The target was a bacterial MarR family transcriptional regulator.

Target sequence: MSVRVRRVHEAPEPDDGVRVLVDRLWPRGLAKEAAQVDEWPKALTPSTELRRWYHADGGSYEEFRERYEAELAAPEAAELLDHVRELAAKGPVTLLTASKDTGHSHAAVLARLLAG

Starting nanobody, numbered sequentially along the chain: EVQLVESGGGVVQPGGSLRLSCAASGFTFSNYNMHWVRQAPGKGPEWVSSINANDGSTLYADSVKGRFTISRDNSKNTLYLQMNSLRPEDTALYYCARTWSEFLRPPRNIYRLLYSSQGTLVTVSS

This is the structural model for those sequences.
């Protein structure tokens, strides 16, 4: 099982496997046909409140991660995480985000949780 | 445990009808787009039809438009495929699948979406 994070604007690769968009909004300047997104589970994205808090320099990435993980414990999000884990058990899964710093993104938090 | 169990297949003459069912359990059925796919002997999987979780909109492969009708009953956690005017080329093993997306489109990576099910066999022959 492998889960990785890539920027959604990078060209799709065969080794991406199932491509899962984890941003709330569709990426600017990217046609849906070109993106080859397999699933778009918006309920896995951080709340608007959490994003605003972090954007306003409210805390460290580690503090963001802890709050986001707490949000992901909600029933709908937890079910969606299990769904993605099931996909990942069958082969590669790539989480996609428009974030320029994928290593300090919500997608990196998701990848950590999915790796288990 | 997530389960999708197909039933309703059988042997039918050309021009006949069958209704397939897919019983779902282990997940919140109403949150997922649902799909029918099929695999004819010696061929790869082929998408047949899809239905949206939220608004009930539907999509069909050109080969089945006008003959097949996808539907769902969220109170029974069941997906249906009504197949009319069956042809020999509809002979295949039929599977259901789920996806999570804000928009409805034919699924990619079909084999990655199937659960531990045997499908239901439809044979159209004279």
């Amino acid at each position: 099982m492998s889960v990785r994070v890539r920027r959604v604007h990078e060209a799709p690769e065969p080794d991406d496997g199932v491509r899962v968009l984890v941003d709330r909004l569709w990426p600017r300047g990217l046609a849906k046909e070109a993106a080859q997104v397999d699933e778009w589970p918006k309920a896995l994205t951080p709340s608007t409140e959490l994003r605003r808090w972090y954007h306003a320099d409210g805390g460290s990435y580690e503090e963001f991660r802890e709050r986001y993980e707490a949000e992901l414990a909600a029933p709908e999000a937890a079910e969606l995480l299990d769904h993605v884990r099931e996909l990942a058990a069958k082969g590669p899964v790539t989480l996609l985000t428009a974030s320029k710093d994928t290593g300090h993104s919500h997608a990196a938090v998701l990848a950590r949780l999915l790796a288990g | 445990e997530v389960q999708l169990v197909e039933s309703g297949g059988g042997v039918v003459q050309p021009g006949g009808s069958l209704r397939l069912s897919c019983a779902a359990s282990g997940f919140t059925f109403s949150n997922y787009n649902m799909h029918w796919v099929r695999q004819a002997p010696g061929k790869g999987p082929e998408w047949v039809s899809s239905i949206n979780a939220n608004d009930g909109s539907t999509l069909y492969a050109d080969s089945v438009k006008g003959r097949f009708t996808i539907s769902r009953d969220n109170s029974k956690n069941t997906l249906y495929l009504q197949m009319n005017s069956l042809r020999p080329e509809d002979t295949a093993l039929y599977y259901c699948a789920r996806t999570w997306s804000e928009f409805l489109r034919p699924p990619r990576n079909i084999y990655r979406l199937l659960y531990s099910s045997q499908g239901t066999l439809v044979t159209v022959s004279s």

All structures and changes in binding described here were predicted by computation, and none was measured.

The first mutant carried W to F at position 100, N to H at 109, Y to G at 111 and R to Y at 112, all in CDR3, and was predicted to outperform the starting design. F100 kept the tryptophan's backbone hydrogen bonds to target E39 and W40 and its packing against P41 and L80. H109 traded a hydrogen bond to target D38 for one to the G17 backbone, and lay against G17 and V18. Y112 made fewer hydrogen bonds than the arginine but extended its packing to target L87. Position 111 had no lasting contact either way. No single replacement could be credited here, and all four passed into the new incumbent.

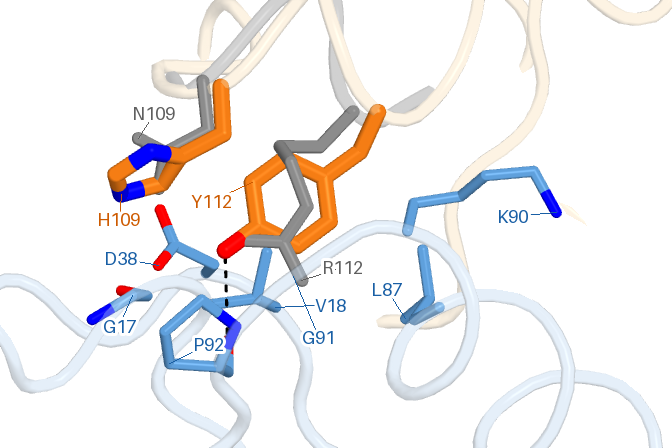
R to Y at position 112 and N to H at 109, with old side chains gray, new ones orange, and target residues including G17, V18, L87 and P92 blue. Throughout, dashed lines are the polar contacts of just the one model drawn; only those that persist from model to model count as bonds in the text.

With T to I at position 28 in CDR1 and R to N at 105 in CDR3, predicted binding was about as strong as in the incumbent, which stayed. I28 lost the threonine's hydrogen bonds to target E79 and rested against E76, to which binder N31 gained a hydrogen bond, perhaps in compensation. R105 had only grazed the target, so it had little to lose.

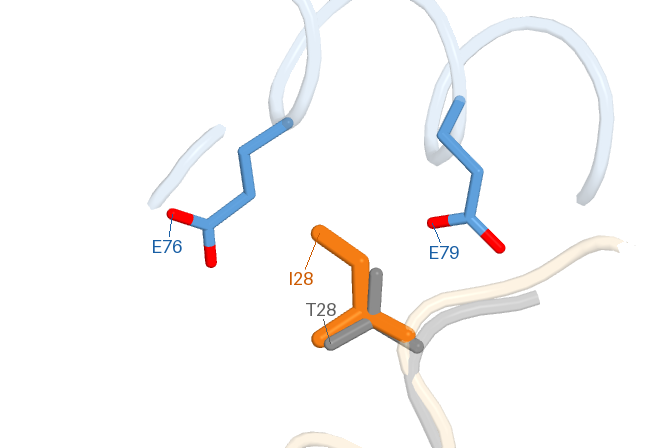
T to I at position 28, beside target E76 and E79.

Modelled binding of the mutant with T to K at position 99 and R to H at 108 was severely impaired. T99 had rested against target E39, while R108 had hydrogen-bonded to the target's Q36 backbone and formed a salt bridge with D38. The mutant could not be placed reliably on the target, so its contacts were unknown. A shorter, mostly neutral histidine would probably lose that salt bridge, though the lysine may also have contributed.

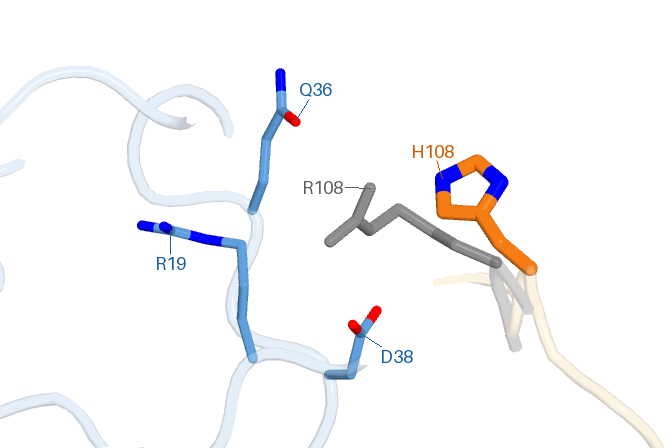
R to H at position 108, with target R19, Q36 and D38.

The replacement F to R at position 27 strengthened predicted binding and was carried forward. The phenylalanine had packed against E79 on a target helix. The arginine kept that contact, reached target P75 and added a backbone hydrogen bond to E79. Nearby, binder T28 settled against target E76 and E79 and binder N31 bonded to E76, while binder Y32 lost its contacts with the helix. A positive charge plausibly suited this acidic patch, although no salt bridge appeared.

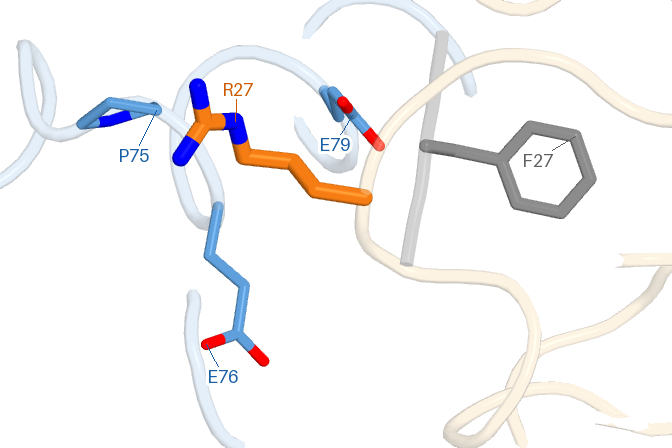
F to R at position 27, with the old binder laid onto the new pose beside target P75, E76 and E79.

Against the incumbent, R to S at position 98, S to G at 101, R to S at 105 and R to F at 108 were predicted to make a far poorer binder. S98 lost the arginine's packing against target H83. F108 lay against target E33 and Q36 and made a backbone hydrogen bond to D38, but the salt bridge was gone. Positions 101 and 105 had little contact before or after. Removing three arginines probably suited this carboxylate-rich site badly, though their effects could not be separated.

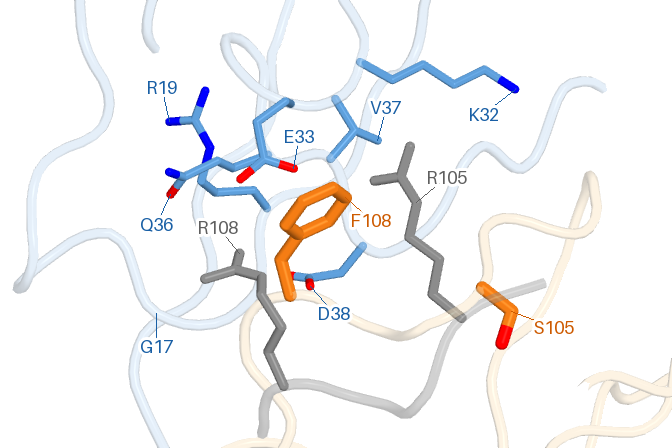
R to F at position 108 and R to S at 105, near target K32, E33, Q36 and D38.

Under F to Y at position 100 and Y to F at 112, computed binding was much worse. Y100 kept its backbone bonds and gained a hydrogen bond to target E76, but no longer packed against H83. F112 lost contact with target L87 and the hydrogen bond to the P92 backbone, and binder L114 lost its bond to target K90. The cost may have come from adding a hydroxyl beside a nonpolar patch, removing a useful one at 112, or both.

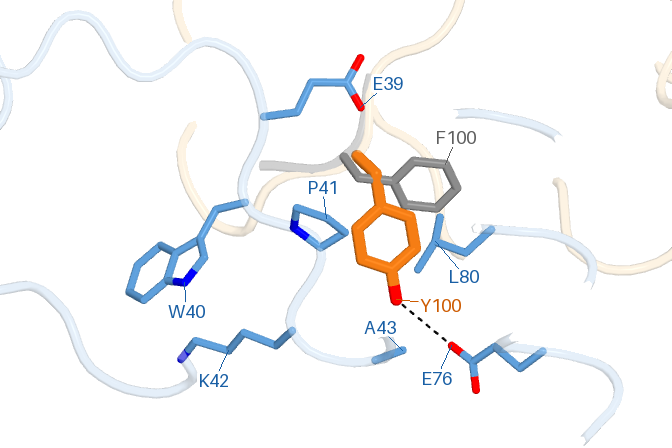
F to Y at position 100, among target E39, W40, P41, E76 and L80.

The binder carrying H to N at position 109, a return to the starting residue, was predicted to underperform the incumbent. Where histidine had packed against target G17 and V18 and bonded to the G17 backbone, asparagine only brushed these residues and D38. This lone replacement showed that H109 contributed in the incumbent, probably because its ring offered both a flat packing surface and a hydrogen-bonding nitrogen.

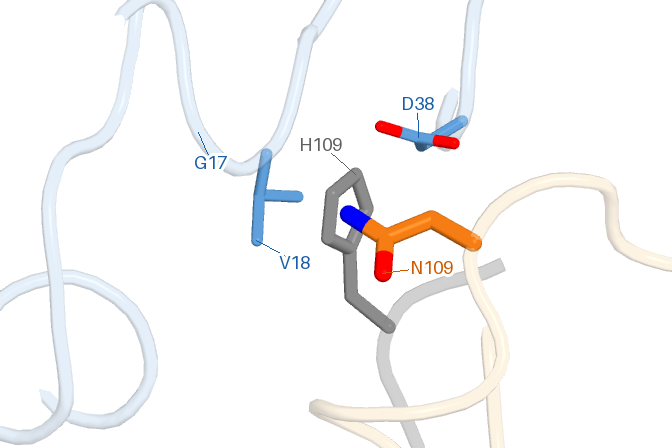
H to N at position 109, near target G17, V18 and D38.

In the mutant with H to D at position 109, predicted binding was far weaker than in the incumbent. No dependable arrangement of the complex emerged, so the fate of the contacts with target G17 and V18 was unknown. Repulsion between the aspartate and nearby target D38 was a plausible reason why it fared worse than the similarly sized, neutral asparagine.

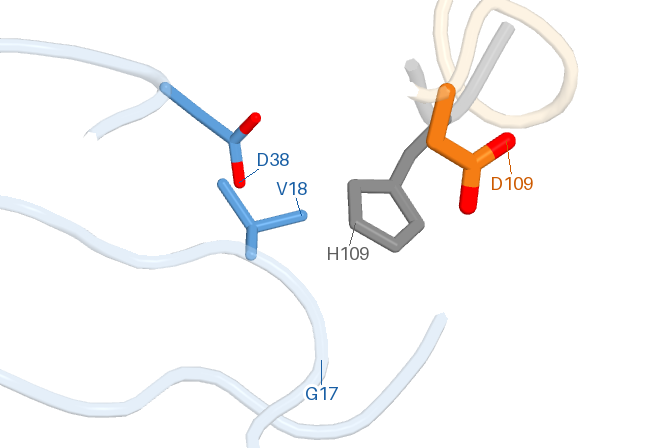
H to D at position 109, near target G17, V18 and D38.

For the mutant with N to K at position 31, F to W at 100, E to L at 102 and R to Y at 105, modelled binding was greatly impaired. K31 exchanged a hydrogen bond to target E76 for a salt bridge, and Y105 gained a bond to the target's V37 backbone. However, L102 gave up the salt bridge to target K42 while still touching W40, and W100 lost packing against target H83. These losses may have outweighed the gains, but no replacement was isolated.

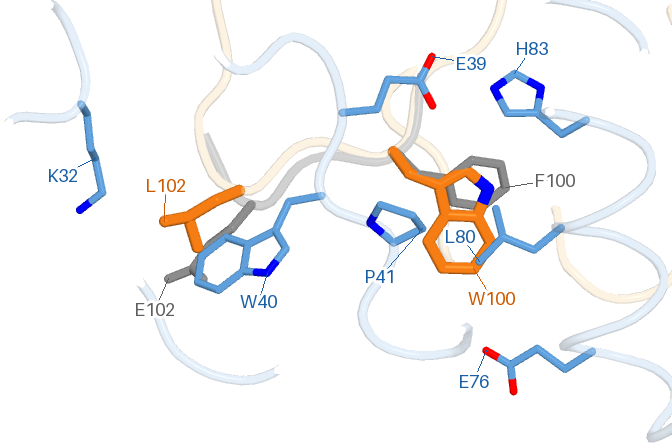
F to W at position 100 and E to L at 102, with target E39, W40, P41, L80 and H83.

Together, T to S at position 28 and R to T at 98 weakened predicted binding. T28 had packed against target E76 and E79 and hydrogen-bonded to E79, whereas serine held no stable contact despite keeping a hydroxyl. T98 scarcely reached target H83, where the long arginine had rested. Binder R27 and N31 lost contacts too, suggesting a general loosening from the target helix.

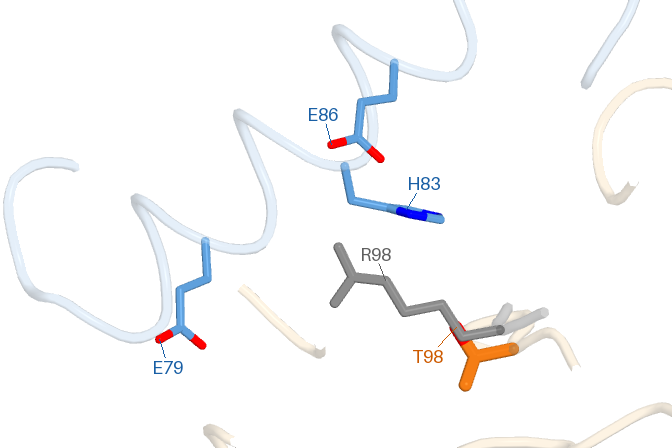
R to T at position 98, with target E79, H83 and E86.

Against the incumbent, R to Y at position 108 was predicted to leave a much poorer binder. Like the earlier phenylalanine, tyrosine lay against target Q36 and made a backbone hydrogen bond to D38, but lost the salt bridge to D38 and the hydrogen bonds to Q36. Several CDR1 contacts also disappeared. Since this replacement came alone, it suggested that arginine's charge and hydrogen bonding mattered greatly here, despite the like charge of target R19 nearby.

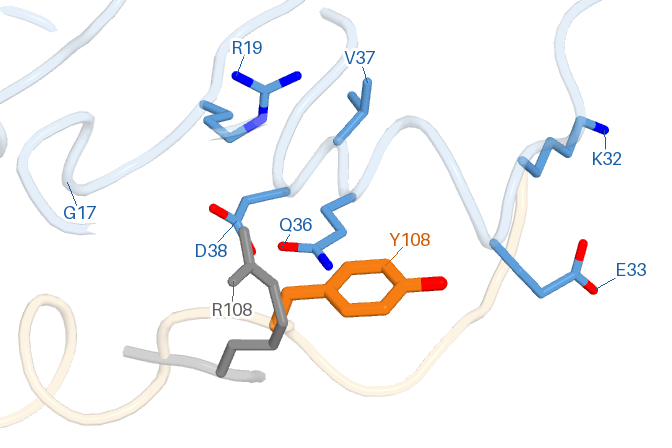
R to Y at position 108, with target R19, Q36, V37 and D38.

Under N to Q at position 31 and L to V at 114, near the end of CDR3, computed binding was better, and this mutant became the incumbent. Q31 kept the hydrogen bond to target E76, and V114 kept the backbone bond to target K90, so their own contacts did not explain the gain. The benefit may have been indirect, as binder T28 now touched target L80 and binder S116 hydrogen-bonded to target K90.

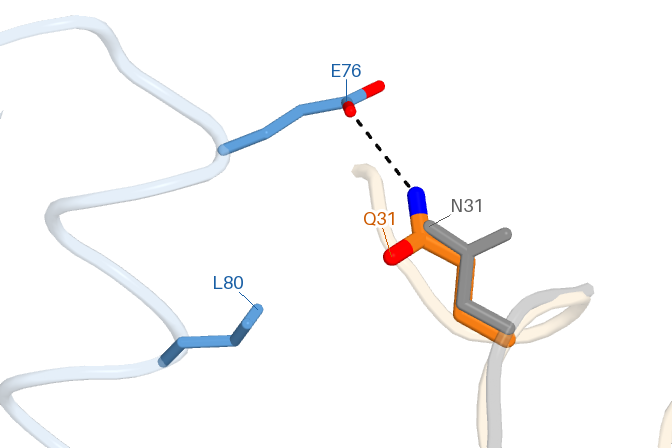
N to Q at position 31, with target E76 and L80.

The binder carrying T to H at position 99 was predicted to underperform the incumbent. Both side chains packed against target E39, so the local contacts gave no clear reason. Elsewhere, binder S116 lost its bond to target K90 and binder R108 gained packing against target Q36. The bulkier ring may have shifted the loop.

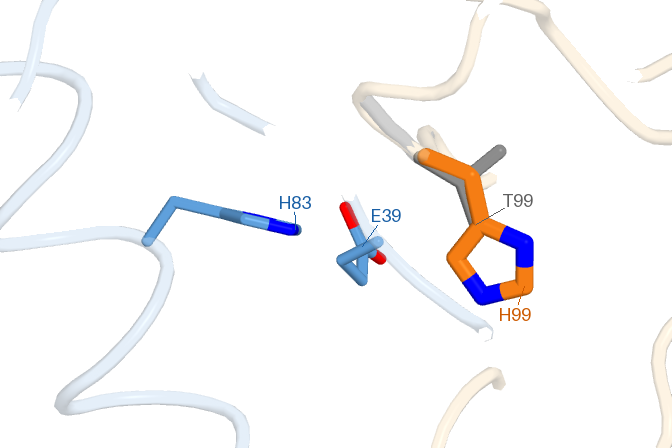
T to H at position 99, with target E39 and H83.

With E to A at position 102 and V to S at 114, the modelled hold on the target was far weaker than the incumbent's. A102 still touched target W40 but lost both the packing and the salt bridge with K42. S114 no longer made the backbone bond to target K90, and binder S116 let go of that lysine too. Both mutants that removed E102 fared very poorly, which pointed to its charge, although neither changed it alone.

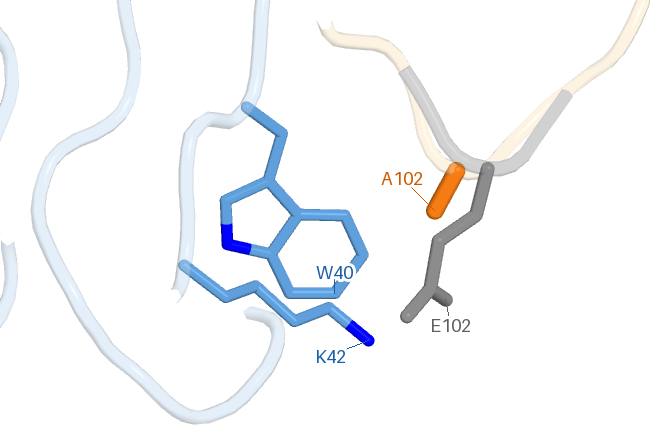
E to A at position 102, beside target W40 and K42.

Predicted binding of the mutant with H to P at position 109 was impaired. Proline kept contact with target V18 but lost the packing and hydrogen bond at G17, consistent with its lack of a hydrogen-bond donor. Neighbouring binder R108 also lost its bond to the target's Q36 backbone, perhaps because proline constrained the loop.

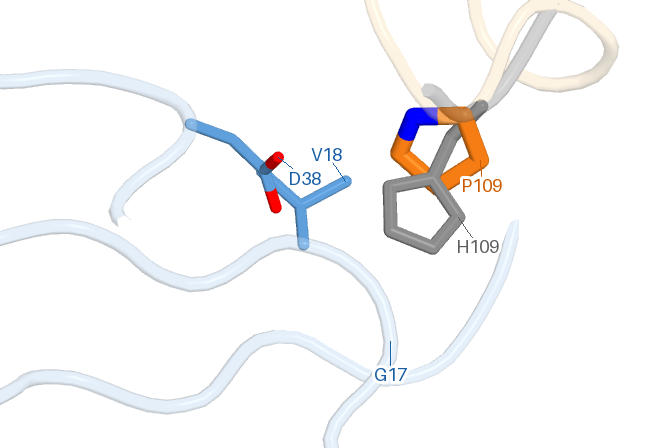
H to P at position 109, near target G17, V18 and D38.

The best design was the last incumbent, which differed from the start by R27, Q31, F100, H109, G111, Y112 and V114. It was predicted to bind far better than the starting nanobody, and its interface was modelled with confidence.

Final sequence: EVQLVESGGGVVQPGGSLRLSCAASGRTFSQYNMHWVRQAPGKGPEWVSSINANDGSTLYADSVKGRFTISRDNSKNTLYLQMNSLRPEDTALYYCARTFSEFLRPPRHIGYLVYSSQGTLVTVSS

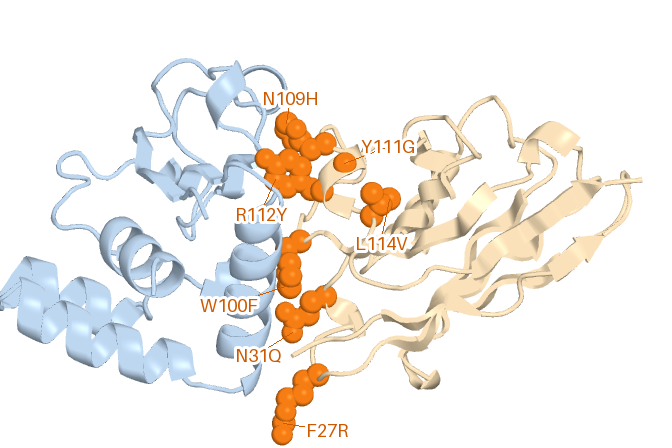
The whole final complex, with the target pale blue, the binder pale orange and the side chains that differ from the start as orange spheres.

Overall, the predictions favored a CDR3 that paired with the target's charges and set rings against its nonpolar patches. Single replacements gave the clearest support to arginine at 108, facing target Q36 and D38, and histidine at 109, against target G17 and V18. They also favored threonine over histidine at 99 and, in CDR1, arginine over phenylalanine at 27, beside the target's acidic helix.

Combined replacements gave less direct support to a long arginine at 98 by target H83 and E86, phenylalanine at 100 on target P41, L80 and H83, glutamate at 102 for target K42, and tyrosine at 112 between target V18, L87 and P92. Hydrogen bonds from binder T28 and Q31 to target E79 and E76, and from the binder's V114 backbone and S116 to target K90, rounded out the interface. The predictions argued against an aromatic residue at 108 or an acid at 109 and, less certainly, against shortening position 98 or removing the charge at 102.